Side-chain replacements in a nanobody against a DUF2188 protein

This site asks a binder to cover exposed hydrophobic side chains on a set of β-strands while also accommodating the acids and bases scattered among them and in a neighboring loop. The target is a DUF2188 domain-containing protein from Actinomycetes, and the binder is a 124-residue nanobody.

Target sequence: MTVTRTRFTERRAPCGKLRGGEHYETRDDQGLTSDQMLFDCGCKVSREEYHDGSVEHIAVRHDGRLVSHETIGEHGA

Starting nanobody: QVQLQESGGGLVQAGGSLRLSCTTSGFTSDYYVMSWFRQAPGEEREFVGAISSRRDDTDYADSVKGRFTISRDNAKNTFYLQMNSLKTEDTAVYYCAKRDYTFSGGRLRSKFYWGQGTQVTVSS

Co-folded model of the target and the binder:
């Protein structure tokens, strides 16, 4: 597993505001990637690849409210 | 184990002020959000405001903007909600909440903790 952590200075957070944050990119031994952004406000956006070929995308506000949850492929059935 | 304890609730007249405290224990996370929520009888729990451990970034519900301020004292592991210009519609049980973020096993995980609540009653 490899992990890359980078800081971004300005992207639109799930709360609607422009914020900096940390981007975690991981790649497992099978080559599957995940991208997770943790904004300075506490909002989170994630994209996860799964072995069945599905991709999950989640955006959550810092108050815990789910803004979006989308799954492409069989994982979301 | 994270524990949260609110204090400072009580009875106050409209137009008055009150400061709530939330003392936290068991913290080890570098990245967290402290939030205040409130719930009036018969209503759903509503977001009041939040402060992030990163750059003290804050957010407030529109209904309290300009009247309520969140702050923290890291030396005391305590977070505050300063409530000014109180209105009768601010009457509710106020809850402190914490979301901790940790990165482990290739995943960014969060845990959410609630306090037990403190009553605020605003009389006219």
């Amino acid at each position: 597993m490899t992990v890359t952590r980078t800081r971004f200075t300005e992207r639109r957070a799930p709360c609607g505001k422009l914020r900096g944050g940390e981007h975690y990119e991981t790649r497992d031994d099978q080559g599957l990637t995940s991208d997770q952004m943790l904004f300075d406000c506490g909002c989170k956006v994630s994209r996860e690849e799964y072995h069945d070929g599905s991709v999950e995308h989640i955006a959550v506000r810092h108050d815990g409210r789910l803004v979006s949850h989308e799954t492409i492929g069989e994982h979301g059935a | 184990q994270v524990q949260l304890q609110e204090s400072g609730g009580g009875l106050v007249q409209a137009g008055g002020s009150l400061r709530l405290s939330c003392t936290t224990s068991g913290f080890t996370s570098d990245y967290y959000v402290m939030s205040w929520f409130r719930q009036a009888p018969g209503e759903e729990r509503e977001f009041v405001g939040a402060i992030s451990s990163r750059r003290d970034d804050t957010d407030y519900a529109d209904s309290v903007k300009g009247r309520f301020t969140i702050s923290r004292d890291n030396a005391k592991n305590t977070f505050y909600l300063q409530m000014n210009s109180l209105k009768t519609e601010d009457t509710a049980v106020y809850y402190c909440a914490k979301r901790d973020y940790t990165f482990s096993g290739g995943r960014l995980r969060s845990k959410f903790y609630w306090g037990q609540g403190t009553q605020v009653t605003v009389s006219s």

Every structure and binding effect here is computed, not measured. Numbering is sequential along each chain and follows no antibody scheme. Each mutant is made from and compared with the baseline, the best design so far, and its replacements carry forward only where stated.

The first mutant is S110L, at a CDR3 serine with no steady hold on the target. After S110L, the predicted affinity is lower. The leucine packs against target Leu38 and Lys44, but the pose shifts and binder Tyr31 loses its hydrogen bonds to the target backbone at Phe39 and Asp40. The new packing probably does not repay that disturbance.

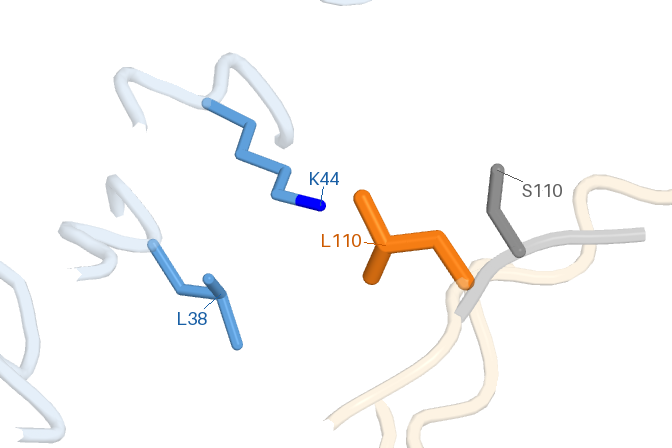
S110L beside target Leu38 and Lys44, with the old side chain gray, the new one orange and target residues blue. In every panel, a dashed line is a polar contact in that particular model; some don't hold up in repeat predictions, and the text doesn't count them.

S52M replaces a CDR2 serine that hydrogen-bonds to the backbone of target Asp40 and touches Cys41. When S52M goes into the binder, computed affinity falls. Methionine rests against Asp40 without the hydrogen bond, the pose moves, and binder Tyr31 again loses its bonds to the target backbone. A small hydroxyl side chain seems to fit better here.

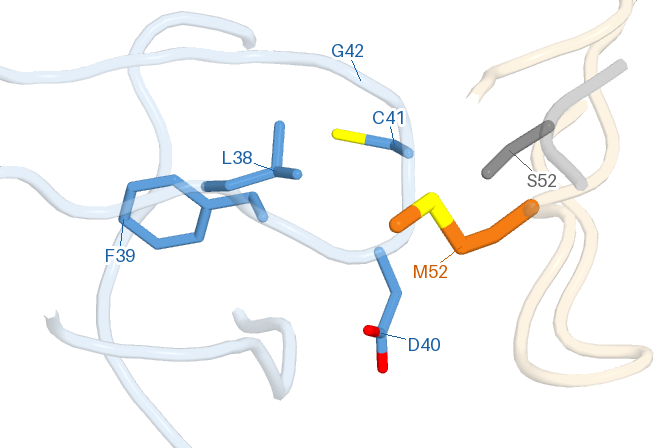
S52M with target Leu38 through Gly42.

G106K adds a side chain to a CDR3 glycine that grazes target Met1, Thr26, Ser34 and Gln36. With G106K in place, the binder is predicted to underperform the baseline. Lysine gains a salt bridge to target Glu48, but binder Phe103 leaves target Thr26 and binder Leu108 stops packing against target Lys44. The added bulk may unsettle the loop.

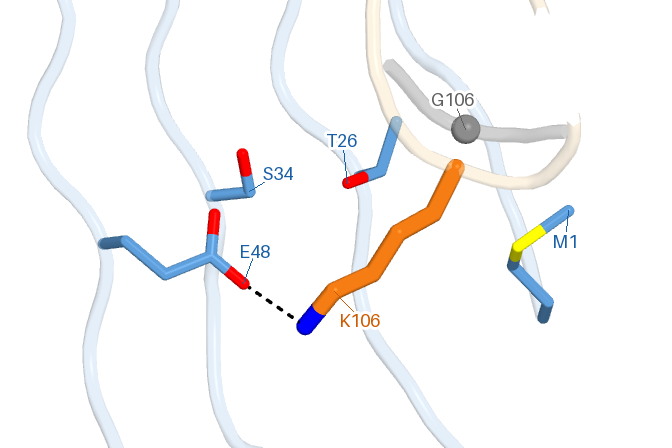
G106K with target Met1, Thr26, Ser34 and Glu48.

F103I removes a CDR3 ring that lies on target Val3, Tyr24 and Thr26. This mutant is modelled as a worse binder than the baseline. Isoleucine retains only Tyr24, suggesting that the patch needs the reach of the ring as well as its hydrophobicity.

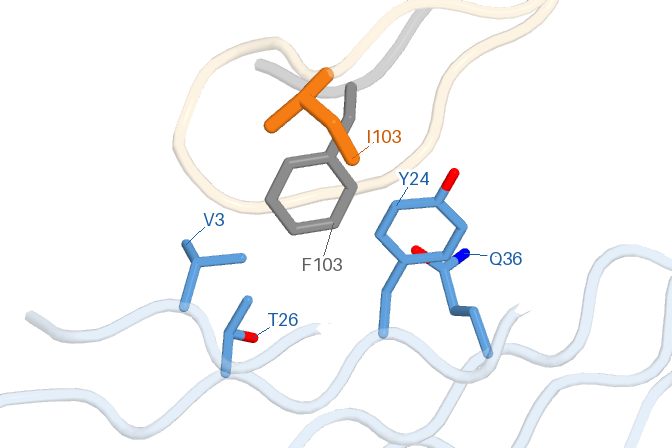
F103I with target Val3, Tyr24, Thr26 and Gln36.

R99L replaces a CDR3 arginine that hydrogen-bonds to the backbone of target Arg61. The mutant is predicted to engage the target more strongly than the baseline does. Leucine packs against target His62, while binder Tyr101 gains contact with target Lys44 and binder Phe112 with target Asp63. A compact nonpolar group probably suits the histidine ring better than a long cation that is costly to desolvate. R99L joins the baseline.

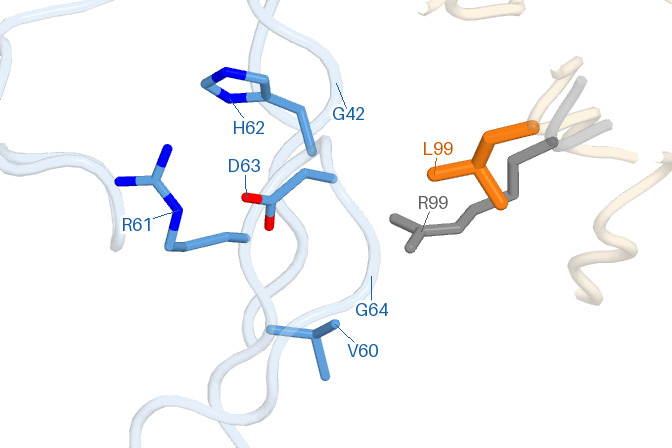
R99L with target Gly42 and Val60 through Gly64.

S110L returns on the new baseline, where the serine still lacks a steady partner. If S110L is engineered into this binder, the target is expected to find it a looser partner. This time leucine makes no lasting contact either, and binder Tyr101 stops packing against target Gly42, so the cost may be indirect.

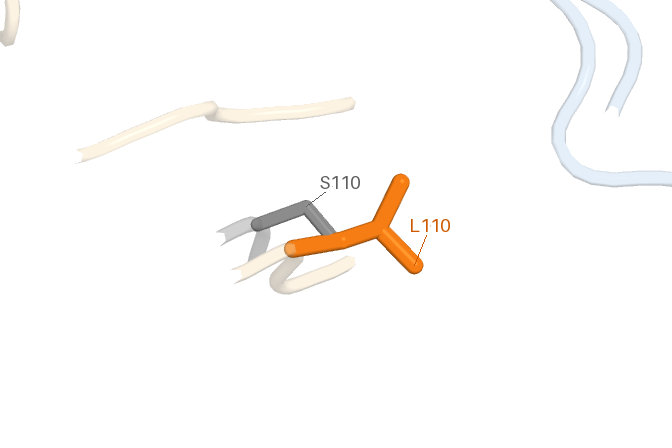
S110L, with no target residue near enough to draw.

S52N and F103V come together. The serine contacts target Asp40 and Cys41, and the phenylalanine covers target Val3 and Tyr24. After both replacements, the modelled affinity is lower. The pose shifts, asparagine only brushes target Arg7 and Asp40, and valine finds no steady partner. Either loss could be responsible.

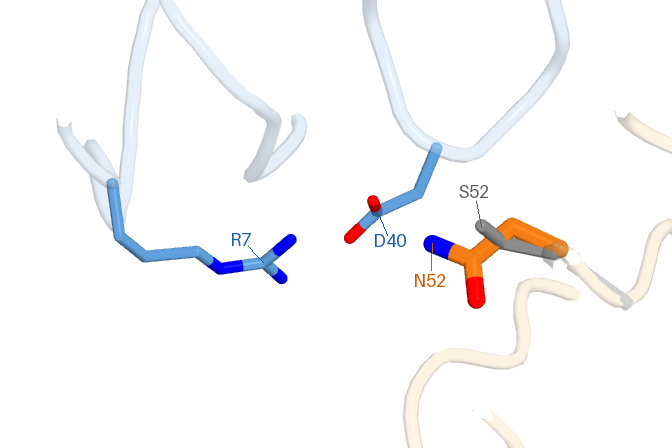
S52N near target Arg7 and Asp40, with the old binder laid onto the new pose.

Y31F removes the hydroxyl from a CDR1 tyrosine that now lies against target Glu22 and Leu38. When Y31F goes into the binder, predicted affinity rises. Phenylalanine settles onto target Leu38, Phe39, Asp40 and Gly42. The hydroxyl has no hydrogen bond to the target in the R99L baseline, so removing it plausibly lets the ring sit closer at little cost. Y31F is kept.

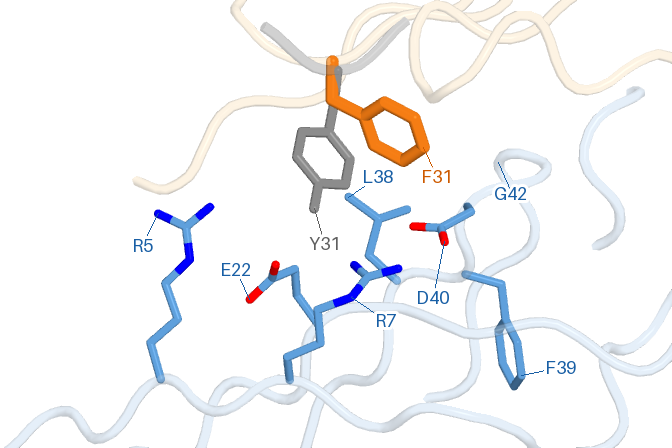
Y31F with nearby target residues, including Glu22, Leu38, Phe39, Asp40 and Gly42.

F31N replaces that same ring, and A50E changes a CDR2 alanine that just reaches target His62. With both in place, the binder is predicted to underperform the baseline by a wide margin. No reliable pose emerges, so contacts cannot explain the result. Lost aromatic packing and a crowded new charge are both candidates.

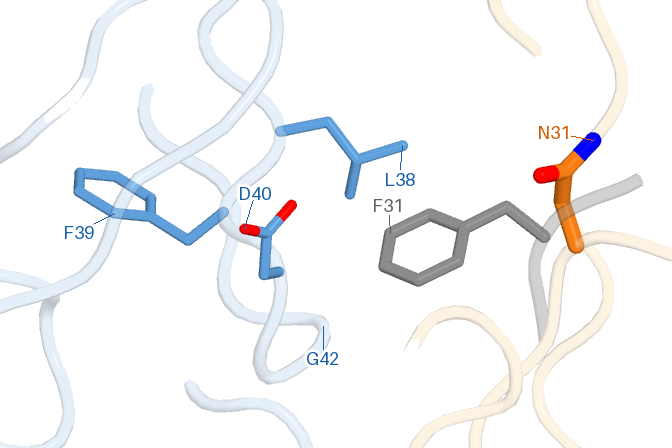
F31N laid onto the earlier pose, with target Leu38, Phe39, Asp40 and Gly42.

T58D alters a CDR2 threonine in glancing contact with target Lys17 and Arg19. The mutant is computed to be a worse binder than the baseline. Aspartate forms no salt bridge with either base, and neighboring binder Asp57 loses its packing against target Arg19. Another acid between binder Asp57 and Asp59 may concentrate too much negative charge.

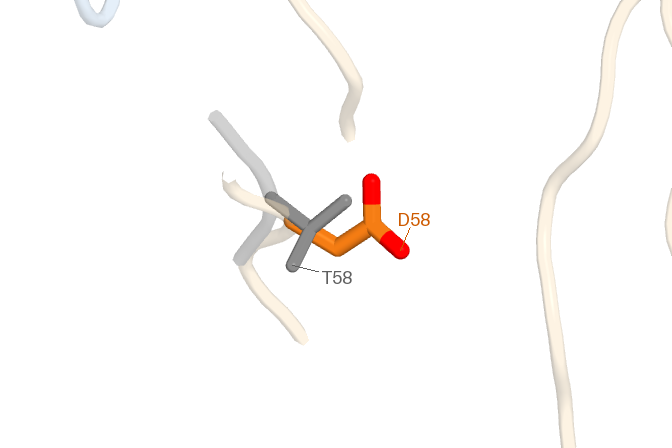
T58D, with no target residue close enough to show.

F112M replaces a CDR3 ring resting on target Asp63 and Gly64. The mutant is predicted to engage the target about as strongly as the baseline does. Methionine only skims Asp63, which suggests that the ring's contacts contribute little. The baseline keeps Phe112.

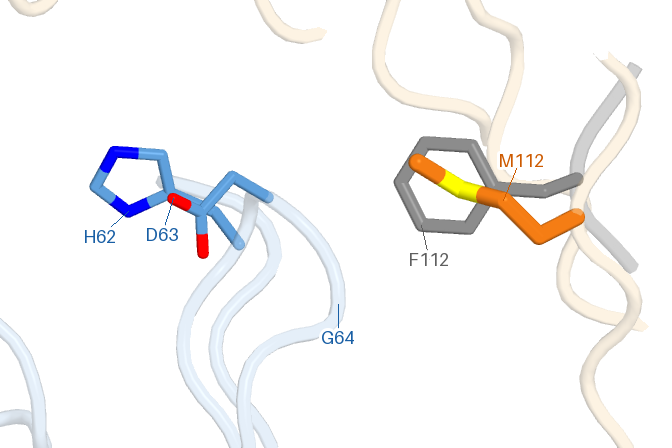
F112M with target His62, Asp63 and Gly64.

S35Y enlarges a CDR1 serine that scarcely reaches target His62. If S35Y is built in, the target is expected to find the binder a far looser partner. Tyrosine packs against His62 and hydrogen-bonds to its backbone, but binder Phe37, Leu99 and Tyr101 lose their packing with target Asp63, His62 and Gly42, respectively. The ring probably wedges apart surfaces that already fit.

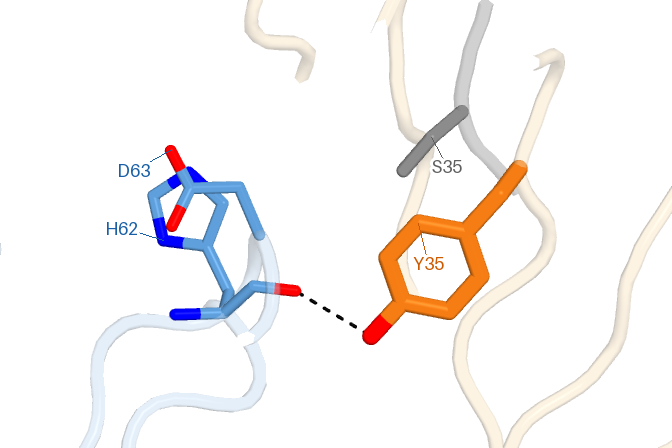
S35Y with target His62 and Asp63.

G106P stiffens CDR3 at the glycine whose backbone now hydrogen-bonds to target Thr26. After G106P, the computed affinity is lower. Proline touches target Met1 and Thr26 but loses the hydrogen bond, and binder Leu108 stops packing against target Lys44, as it does with G106K. Glycine's small size and backbone freedom may help seat that leucine.

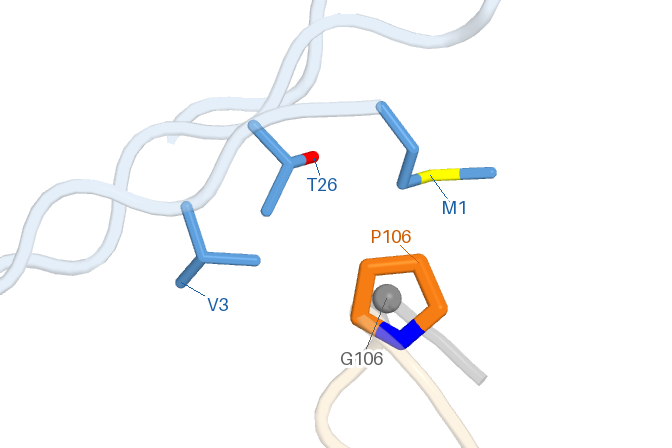
G106P with target Met1, Val3 and Thr26.

V33I lengthens a CDR1 valine that leans on target His62. When V33I goes into the binder, predicted affinity roughly holds. Isoleucine contacts target Cys41 and Gly42 instead, while binder Ser52 and Asp57 lose touch with that cysteine. Gains and losses seem to cancel, and the valine stays.

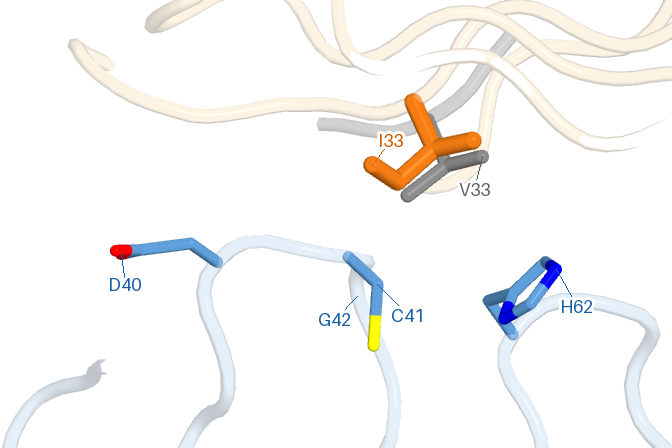
V33I with target Asp40, Cys41, Gly42 and His62.

T58Q revisits the binder threonine that brushes target Lys17 and Arg19. With T58Q in place, the binder is predicted to roughly match the baseline. Glutamine makes the same faint contacts, consistent with charge being the difficulty for aspartate. The threonine stays.

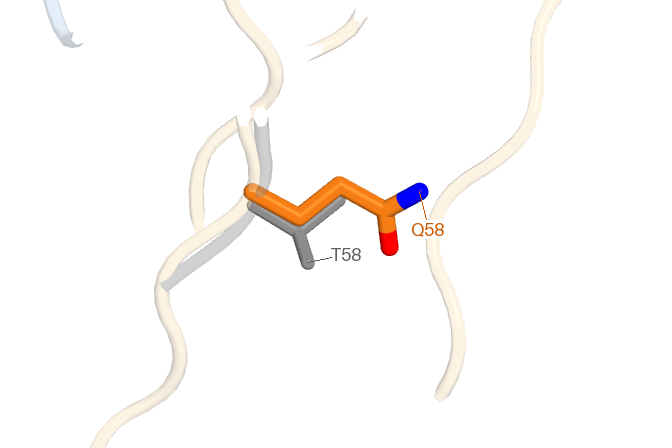
T58Q, with no target residue within drawing range.

G106D and L108D put acids into CDR3. The glycine bonds to target Thr26, while the leucine nestles among target Tyr24, Gln36, Leu38 and Lys44 and makes a backbone hydrogen bond to Gln36. This mutant is modelled as a far worse binder than the baseline. Neither aspartate holds a steady contact, and binder Phe31 and Phe103 lose some packing. Burying a carboxylate in the leucine's place is probably costly, although the two replacements are not tested separately.

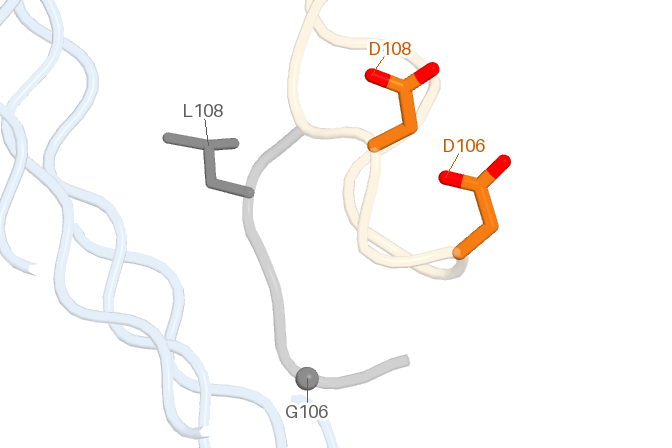
L108D and G106D, with the old binder laid onto the new pose.

R54Y and Y101F arrive together. The CDR2 arginine packs against target Asp40 near the like charge of target Arg5. The CDR3 tyrosine covers target Leu38, Gly42 and Lys44 and hydrogen-bonds to the Gly42 backbone. The mutant is predicted to engage the target more strongly than the baseline does. Binder Tyr54 packs against target Arg7 and Asp40 and hydrogen-bonds to Arg7, while binder Phe101 retains only the packing with target Leu38 and Gly42. Relief of charge repulsion may help, but neither replacement can be credited alone. Both are kept.

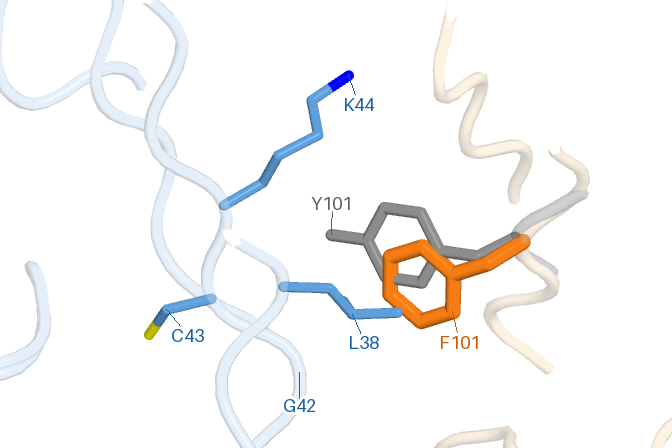
Y101F with target Leu38, Gly42, Cys43 and Lys44.

The best design overall carries Y31F, R54Y, R99L and Y101F. It is predicted to bind far better than the starting nanobody, and its interface is modelled with confidence.

Final sequence: QVQLQESGGGLVQAGGSLRLSCTTSGFTSDFYVMSWFRQAPGEEREFVGAISSYRDDTDYADSVKGRFTISRDNAKNTFYLQMNSLKTEDTAVYYCAKLDFTFSGGRLRSKFYWGQGTQVTVSS

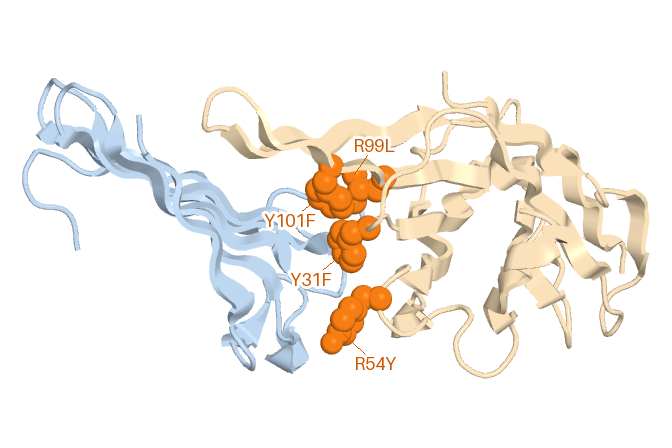
The final complex, with the target pale blue, the binder pale orange and side chains that differ from the start as orange spheres.

The predictions favor a binder that covers this target with well-fitted nonpolar side chains. Binder Phe31 and Phe101 lie over target Leu38 and Gly42, and binder Phe103 spans target Val3 and Tyr24. Binder Leu108 sits among target Tyr24, Gln36, Leu38 and Lys44. Binder Leu99 and framework Phe37 and Phe47 meet the target loop at His62 and Asp63.

Around that packing, the favored design places polar groups where they have partners. Binder Ser52 bonds to the target Asp40 backbone, and binder Tyr54 to target Arg7. Salt bridges, not tested directly, link binder Asp57 to target Arg19, binder Asp59 to target Lys17 and Arg61, and binder Arg107 to target Glu48.

Binder positions 33, 58 and 112 tolerate the uncharged alternatives tried. The predictions disfavor bulk at 35, 52 and 110, an acid at 58, a smaller side chain at 103 and replacing Gly106. Paired replacements also caution against asparagine at 31 and acids at 50 and 108. Above all, they favor keeping the existing packing intact over adding a contact that displaces it.